Designing a minibinder against a rhodanese-like domain

The target is a rhodanese-like domain-containing protein from Eubacteriales, and the sequence used here may be just one domain of it. The binding site spans a short strand near its N terminus, the face of a helix and neighboring loops. The binder is an 83-residue miniprotein that meets this surface with its beta strands. All binding outcomes are predicted from computer models of the complex, and neither they nor the structures have been measured.

Target sequence: MGLCLISAKEIETYRRRWNAYLIDLRDPEDYRQWHIPGARNVPVEELEAFMEHASKERLLIFYCQHGNASVQEGCRYVKRGFRICSVAGGMDAYQF

Starting binder sequence: KKRKYRLLALYLINDDDDGNNPYVGWVSVEEGDDFLVLRVDVRPDGGIKVIIVYPDIDEPFSEEELEEIAKEAVKKVLKKLKQ

Predicted complex (target, then binder):
């Protein structure tokens, strides 16, 4: 089991230091209202299609609104060999 | 049996008028190859709720072990709230 669980305040450090790709798992409407700068929107329903061509070499950071989906999806894809960190508490825990 | 607990988030849910909104702690627990993610809600009135976030379906721990894990996770969150 290789899921990395990180705090919301660690996101920028991971993006910068580890060249991680930030993935917002929320619905497009929530993403369009506001999202963490640099995040790409890949709603959970579209995640499998996205992951079919995603690199297993680049670290992905998953976040959602409350943290649950990002952990559950993160664990699912780590088992398939992807490198993933999930943001504990999601947008709820995010402070600017 | 050596479990490693990490507290990775602690924040207040801000629901407008209740005044009894919980602090939410996220705890990961590792033991060998086993991995658990818990959410612990601590309300100002003393109410505590523990939610298993992962695994979704099959749990690697017995009911007795889960009780022990939940107690330790709560203890970790309460300790941080006192700091």
């Amino acid at each position: 089991m290789g899921l990395c669980l990180i705090s919301a305040k660690e996101i920028e450090t991971y993006r910068r230091r580890w060249n991680a790709y930030l993935i917002d798992l929320r619905d497009p409407e929530d993403y369009r209202q506001w999202h963490i700068p640099g995040a790409r929107n890949v709603p959970v329903e579209e995640l499998e299609a996205f992951m079919e061509h995603a690199s297993k070499e680049r670290l992905l950071i998953f976040y959602c609104q409350h943290g649950n989906a990002s952990v559950q999806e993160g664990c699912r894809y780590v088992k398939r060999g992807f490198r993933i960190c999930s943001v504990a508490g999601g947008m709820d825990a995010y402070q600017f | 049996k050596k479990r490693k607990y990490r507290l990775l988030a602690l924040y207040l849910i801000n629901d407008d008028d209740d005044g009894n909104n919980p602090y939410v702690g996220w705890v990961s627990v590792e033991e060998g190859d086993d991995f658990l993610v818990l959410r612990v809600d601590v309300r100002p009135d003393g109410g505590i709720k523990v939610i298993i976030v992962y695994p979704d379906i099959d749990e690697p721990f017995s009911e007795e072990e889960l009780e022990e894990i939940a107690k330790e996770a709560v203890k970790k969150v309460l300790k941080k709230l006192k700091q």

At the start, binder Leu8, Phe35 and Val37 cover target Leu3 and Leu5. Binder Ala9, Tyr11 and Trp26 lie across target Gly67, Asn68, Ala88, Gly89, Asp92 and Ala93, while binder Val53 and Tyr54 follow the target helix from Asn68 to Cys75. Each design is built on and compared with the parent sequence, the best one found up to that point.

With K82S, the predicted affinity of the binder for the target stays about where it was. Position 82 is on the binder's helix, where neither lysine nor serine makes lasting contact with the target. The starting sequence remains the parent.

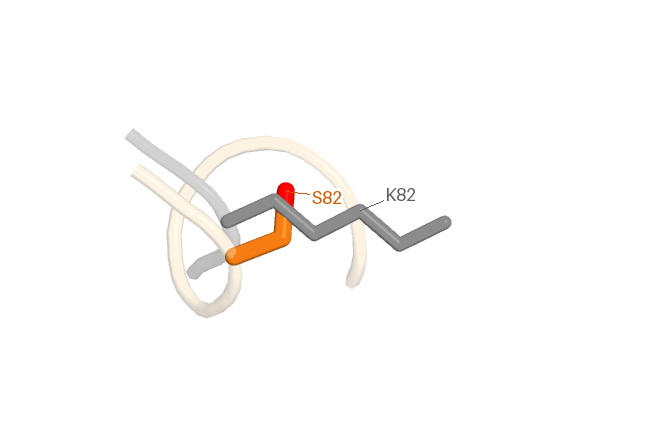
K82S, with no target residue near enough to draw; close-ups show the old side chain in gray, the new one in orange and target residues in blue. Throughout, dashed lines are the polar contacts of just the one model drawn; the text follows the consensus of the predictions, so the two can differ.

With L8M, I13L and N14P in place, the binder is predicted to bind better. On the first strand, Met8 keeps leucine's contact with target Leu5 and also reaches Ile6, perhaps because its side chain is longer and more flexible. In the following loop, Leu13 and Pro14 both settle against target Asp92, where their predecessors had no steady partner. The credit cannot be divided among the changes, and all three enter the parent sequence.

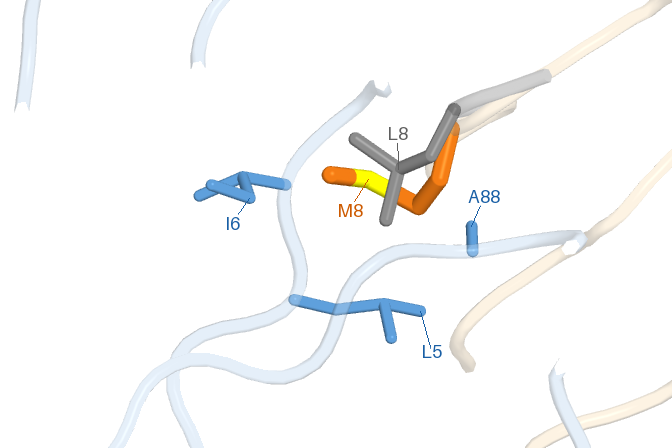
L8M beside target Leu5, Ile6 and Ala88.

Against the parent sequence, the combination of M8T, A9W and L13Y loses on predicted binding. The short, polar Thr8 gives up target Leu5 and Ile6, and the bulky Trp9 meets Ser7 in place of Ala88. Tyr13 still touches target Asp92, but binder Tyr11 no longer does. Lost hydrophobic cover on the target strand may contribute, although no single change is isolated. The parent is kept.

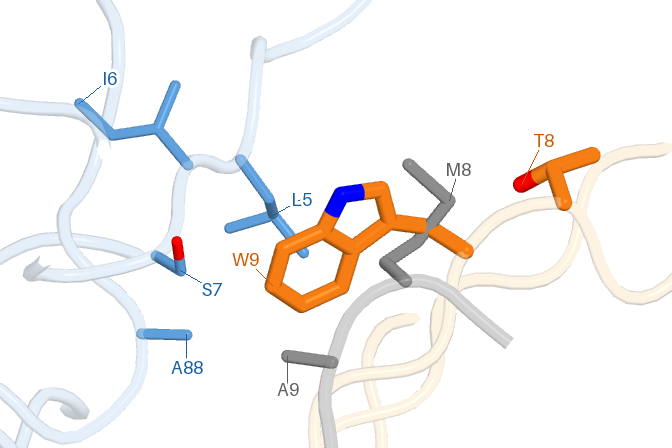
M8T and A9W near target Leu5, Ile6, Ser7 and Ala88, with the old binder overlaid on the new pose.

With Y11L, predicted affinity falls sharply, and no reliable binding arrangement emerges. On the first strand, Tyr11 lies over target Gly89, Asp92 and Ala93, a patch of small side chains and accessible backbone. Leucine's branched tip may fit there poorly compared with a flat ring. The change is dropped.

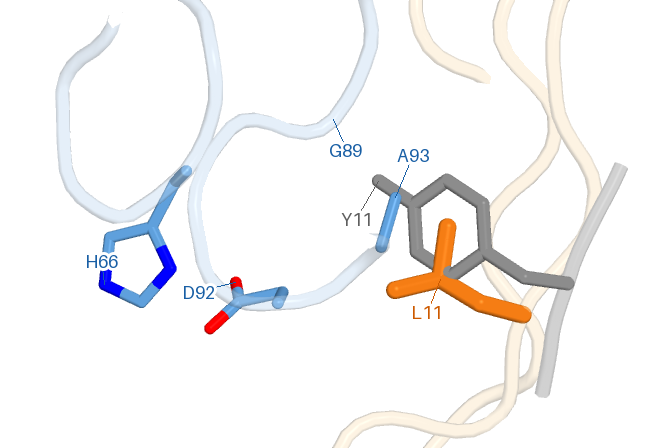
Y11L beside target His66, Gly89, Asp92 and Ala93.

Carrying Y11S, L13K and F35Y, the binder is expected to bind much worse. The changes remove the ring over target Gly89 and Ala93, put a charge in place of the leucine touching Asp92, and add a hydroxyl to the ring on Leu3. Each makes a contacting residue more polar, but the modeled complex is too uncertain to show which matters. None is kept.

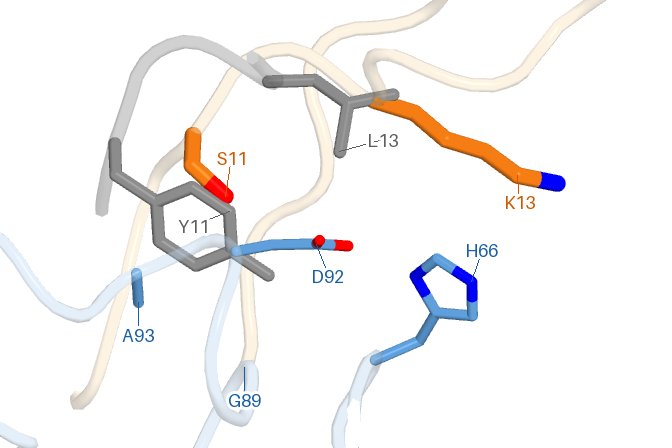
Y11S and L13K near target His66, Gly89, Asp92 and Ala93.

Compared with the parent, the design with L13I, V37S and Y54N loses heavily on predicted binding and has no convincing docked position. In the parent, Val37 on the third strand touches target Leu5 and Val71, while Tyr54 on the fourth rests on Cys75 and hydrogen bonds to Lys79. Small polar replacements would plausibly leave that surface uncovered, though reversing the earlier change at position 13, by target Asp92, may also count. The parent stands.

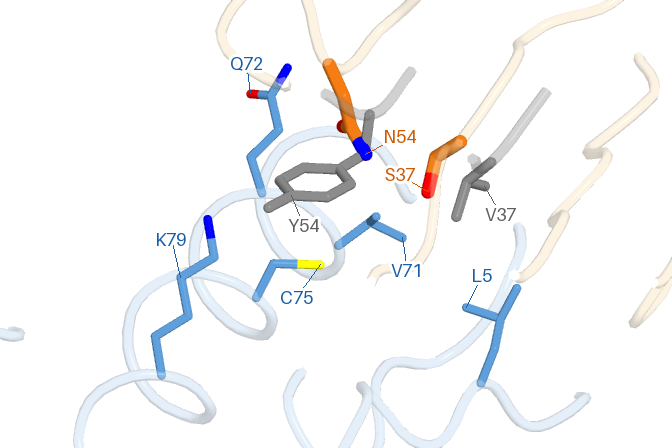
Y54N and V37S overlaid on the parent's pose, with target Leu5, Val71, Gln72, Cys75 and Lys79.

With D16K, the computed affinity rises. Neither residue at this binder loop position holds on to the target, yet nearby Tyr11 and Leu12 gain contact with the target's terminal Phe96. The effect appears indirect: reversing a charge in this aspartate-rich loop may alter its shape or ease repulsion from target Asp92. This design becomes the parent.

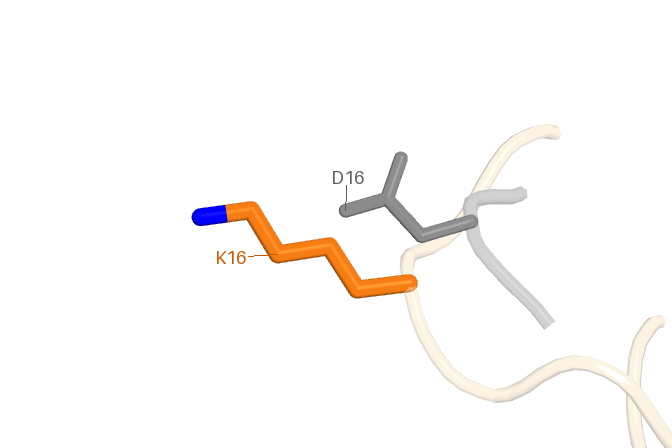
D16K, with no target residue close enough to draw.

With I51E in place, the binder is predicted to bind worse. Ile51, on the fourth strand, has no stable target contact, whereas glutamate hydrogen bonds to target Asn68. Binder Phe35 and Asp56 gain contacts too, but Met8 loses target Ile6, Leu12 loses Phe96 and Tyr54 loses Val71. The new bond apparently does not repay the disturbed hydrophobic packing, and the change is discarded.

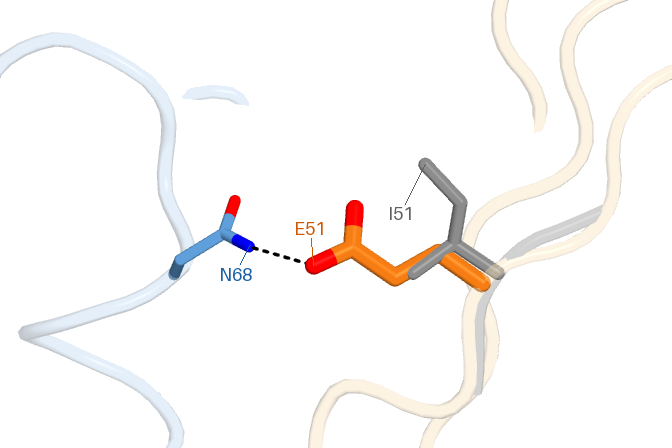
I51E beside target Asn68.

Against the parent, L13T, W26N and V53K together lose by a wide margin in the prediction, leaving no trustworthy complex. Leu13 only grazes target Asp92, but Trp26 on the second strand spans Gly67, Asn68, Ala88 and Gly89. Val53 on the fourth sits against Asn68 and Val71, with a backbone hydrogen bond to Gln72. Removing the large ring and putting a charge beside Val71 are both plausible costs. The parent is retained.

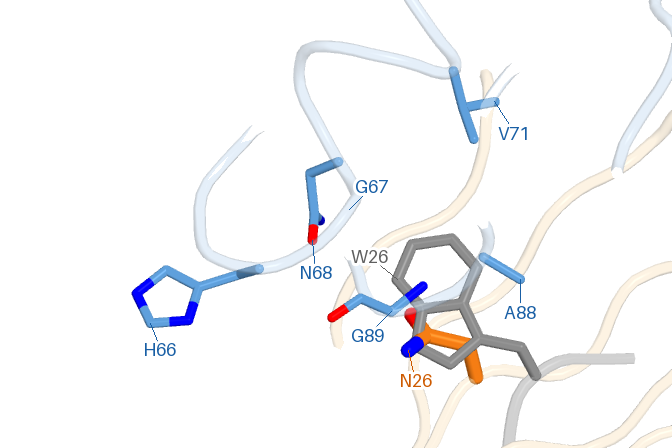
W26N overlaid on the parent's pose, with target His66, Gly67, Asn68, Val71, Ala88 and Gly89.

With W26Y, predicted affinity drops steeply and the binder's placement becomes uncertain. Tyrosine is still aromatic, but in this parent its smaller ring may be unable to bridge from target Gly67 and Asn68 to Ala88 and Gly89 as tryptophan does. Trp26 stays for the next design.

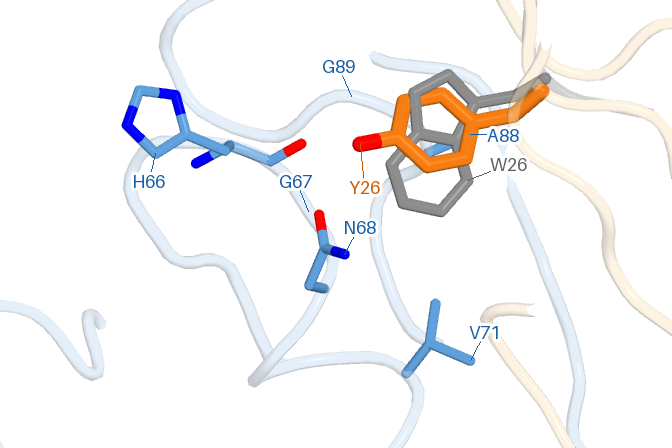
W26Y overlaid on the parent's pose, near target Gly67, Asn68, Ala88 and Gly89.

With Y11V in place, the binder is expected to bind better. Valine gives up tyrosine's contacts with target Gly89, Asp92, Ala93 and Phe96 and just brushes Ala88, and the binder shifts. Its Ala9 and Trp26 now reach target Leu5 and its Leu13 reaches Ala93, while Met8 leaves Ile6, Ala9 leaves Ala88 and Trp26 leaves Gly67. A compact, strand-favoring side chain may permit a seating that the longer leucine does not. The change is carried forward.

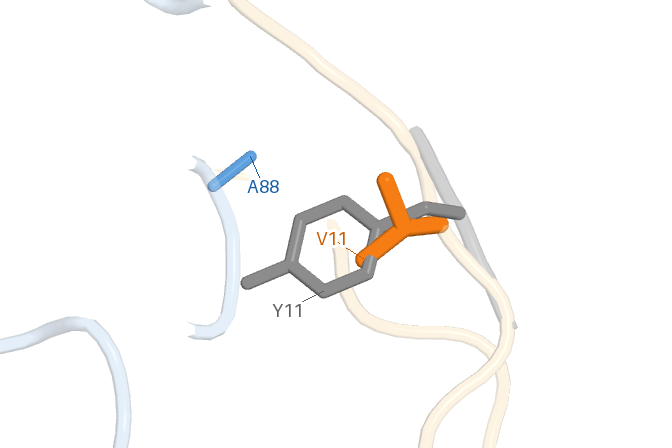
Y11V beside target Ala88, with the old binder overlaid on the new pose.

Against this new parent, A9F loses badly on predicted binding, with no dependable model of the complex. Ala9 on the first strand now sits directly against target Leu5, and there is probably no room for a ring. That reading agrees with the earlier design containing Trp9, although it carried other changes. Alanine is kept.

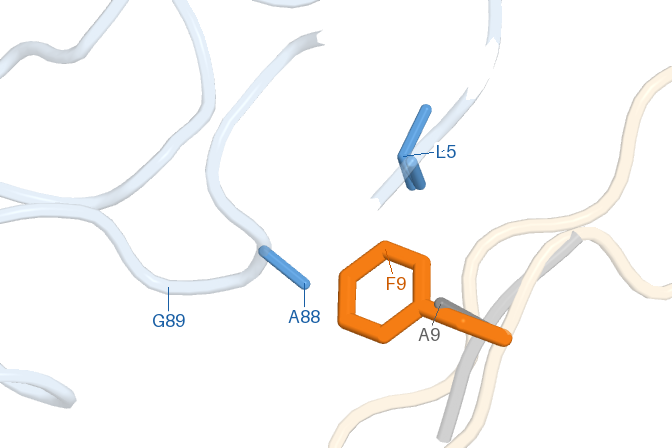
A9F overlaid on the parent's pose, with target Leu5, Ala88 and Gly89.

With W26Y, now on the Val11 background, the predicted affinity rises. Tyrosine keeps tryptophan's contacts with target Leu5 and Ala88, trades Gly89 for Val71, and hydrogen bonds to Asn68. Binder Val11 also picks up target Ser7. The two tests of W26Y differ only at position 11, so the shifted seating presumably puts the ring where its hydroxyl can find a partner. Tyr26 joins the parent sequence.

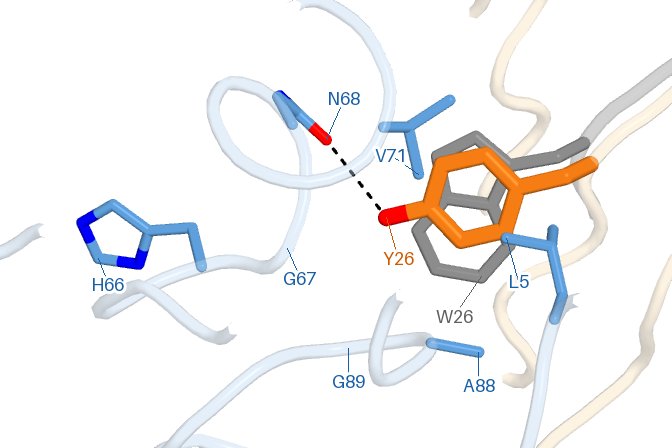
W26Y among target Leu5, Asn68, Val71, Ala88 and Gly89.

With E31R, I51E and A70G in place, the binder is predicted to bind about the same. Position 31 on the second strand and position 70 on the helix stay clear of the target. Glu51 again hydrogen bonds to target Asn68, which isoleucine scarcely reaches, and binder Asp56 switches its salt bridge from target Lys79 to Arg76. As before, the extra bond comes with no overall gain, and the parent is unchanged.

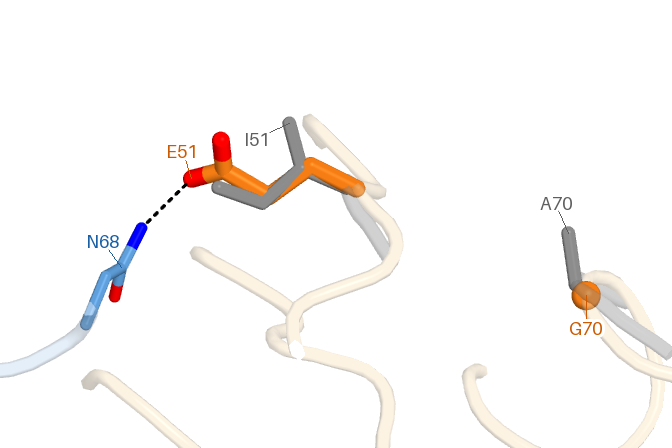
I51E and A70G, with target Asn68.

Relative to the parent, the set N21L, S28E and V37I loses on predicted binding. Loop position 21 stays off the target, Glu28 on the second strand newly touches target Met1, and Ile37 meets Val71 just as valine does. Binder Tyr26 and Val53 gain hydrogen bonds, while Tyr54 loses target Arg76. These contacts do not clearly explain the decline. The changes are set aside.

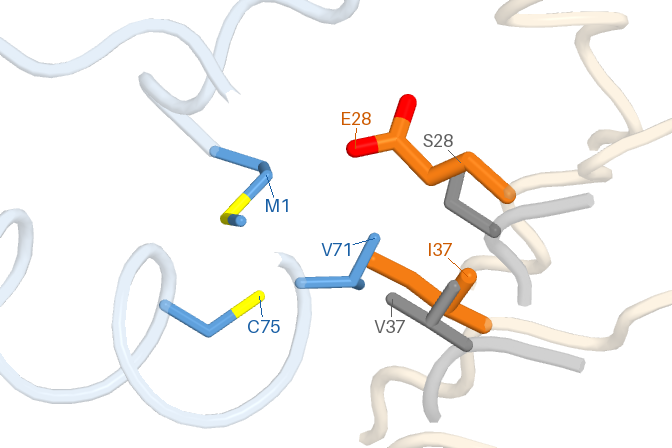
V37I and S28E near target Met1, Val71 and Cys75.

With V11L, P14Y and R39T, computed affinity falls a long way, and no credible bound arrangement is found. In the parent, Val11 fits against target Ser7 and Ala88, and Pro14 against Ala93 and Gln95. Arg39, on the third strand, hydrogen bonds to Asn68 and the backbone of His66. Larger residues at the first two positions may crowd the interface, and threonine is probably too short to replace arginine's bonds. The causes cannot be separated, and the parent stays.

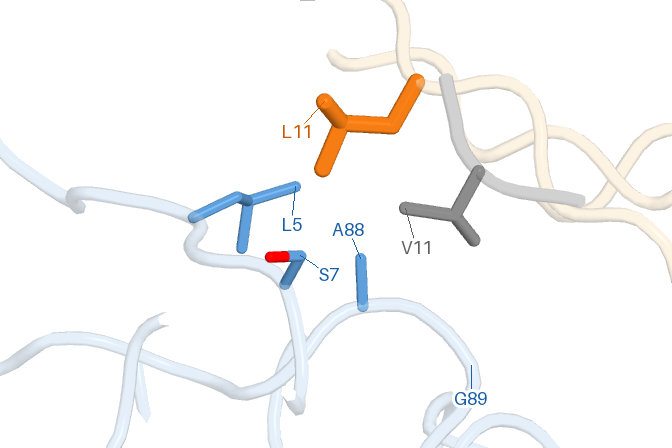
V11L overlaid on the parent's pose, with target Leu5, Ser7, Ala88 and Gly89.

With E63D in place, the binder is expected to bind much as before. The change shortens an acidic side chain on the binder's helix, and neither version engages the target. It is not adopted.

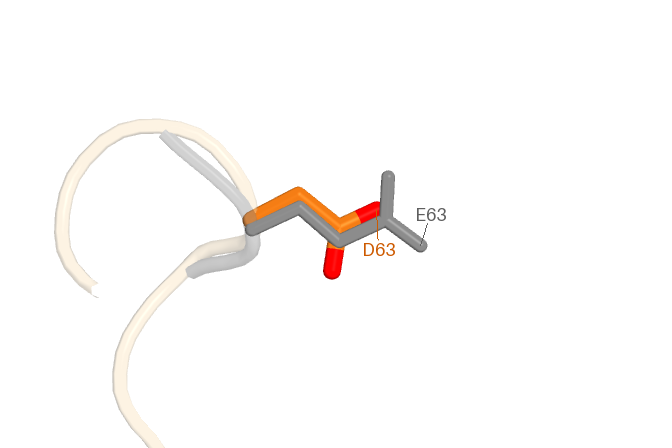
E63D, with no target residue within drawing range.

Against the current parent, K82S roughly ties on predicted binding. Even with the binder reseated, neither lysine nor serine at this helix position has a steady target partner. Lys82 is retained.

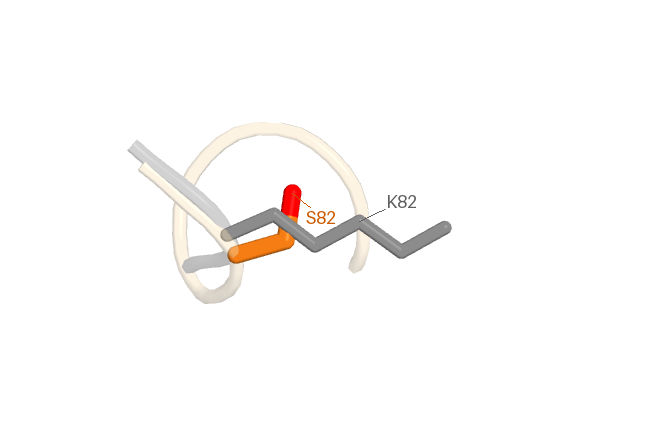
K82S, with no target residue near enough to show.

With R39I, the predicted affinity falls sharply. Isoleucine touches target Asn68 but cannot form arginine's hydrogen bonds to that residue or to the His66 backbone. Binder Tyr26 also loses its bond to Asn68, bonding to the Gly89 backbone instead, while Val53 leaves Asn68 and Val11 leaves Ser7. Arginine's long reach and polar tip thus seem to hold the surrounding interface in register. The change is rejected.

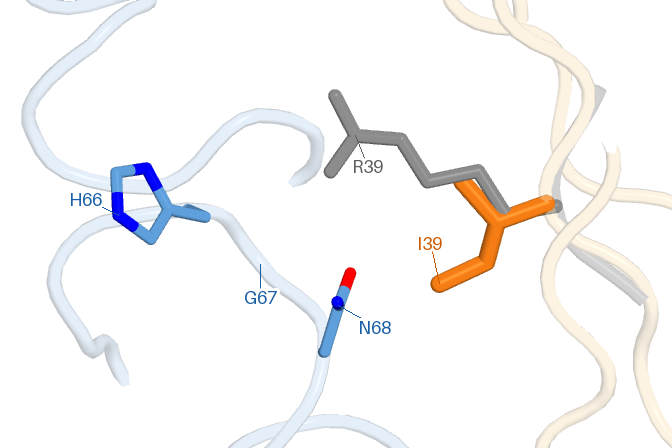
R39I beside target His66, Gly67 and Asn68.

The best design overall carries L8M, Y11V, I13L, N14P, D16K and W26Y. It is predicted to bind far better than the starting sequence, and its interface is modeled with confidence.

Final binder sequence: KKRKYRLMALVLLPDKDDGNNPYVGYVSVEEGDDFLVLRVDVRPDGGIKVIIVYPDIDEPFSEEELEEIAKEAVKKVLKKLKQ

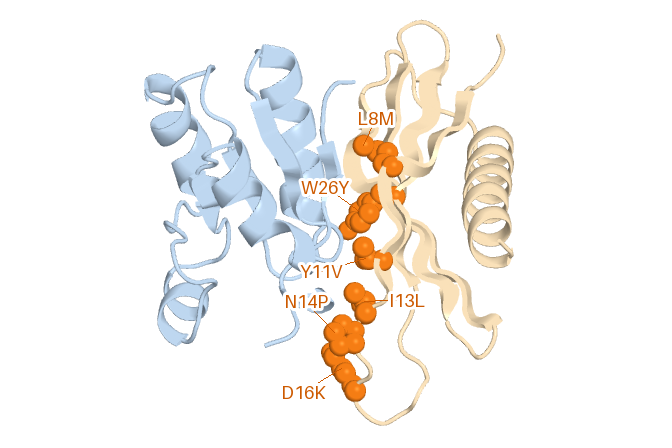
The final complex, with the target in pale blue, the binder in pale orange and side chains that differ from the start as orange spheres.

The predictions favor close hydrophobic cover of target Leu5, Val71 and Ala88, with hydrogen bonds centered on Asn68. On the binder, that means a small alanine at 9, a compact valine at 11, and tyrosine at 26 provided Val11 is present. Position 39 favors a long hydrogen-bond donor, arginine, reaching target His66 and Asn68. The best design also uses nonpolar Met8 on Leu5, Leu13 and Pro14 along the target's C-terminal stretch, and Val37, Val53 and Tyr54 on its helix, with a salt bridge from binder Asp56 to target Lys79. Lysine is preferred to aspartate at binder position 16, despite making no direct contact.

The models argue against a ring at binder position 9, leucine at 11 and a nonpolar replacement such as isoleucine at 39. Designs that make several hydrophobic contact residues polar also fare badly. Glutamate at 51 brings no predicted benefit despite its hydrogen bond, and the tested changes on the binder's helix appear to matter little.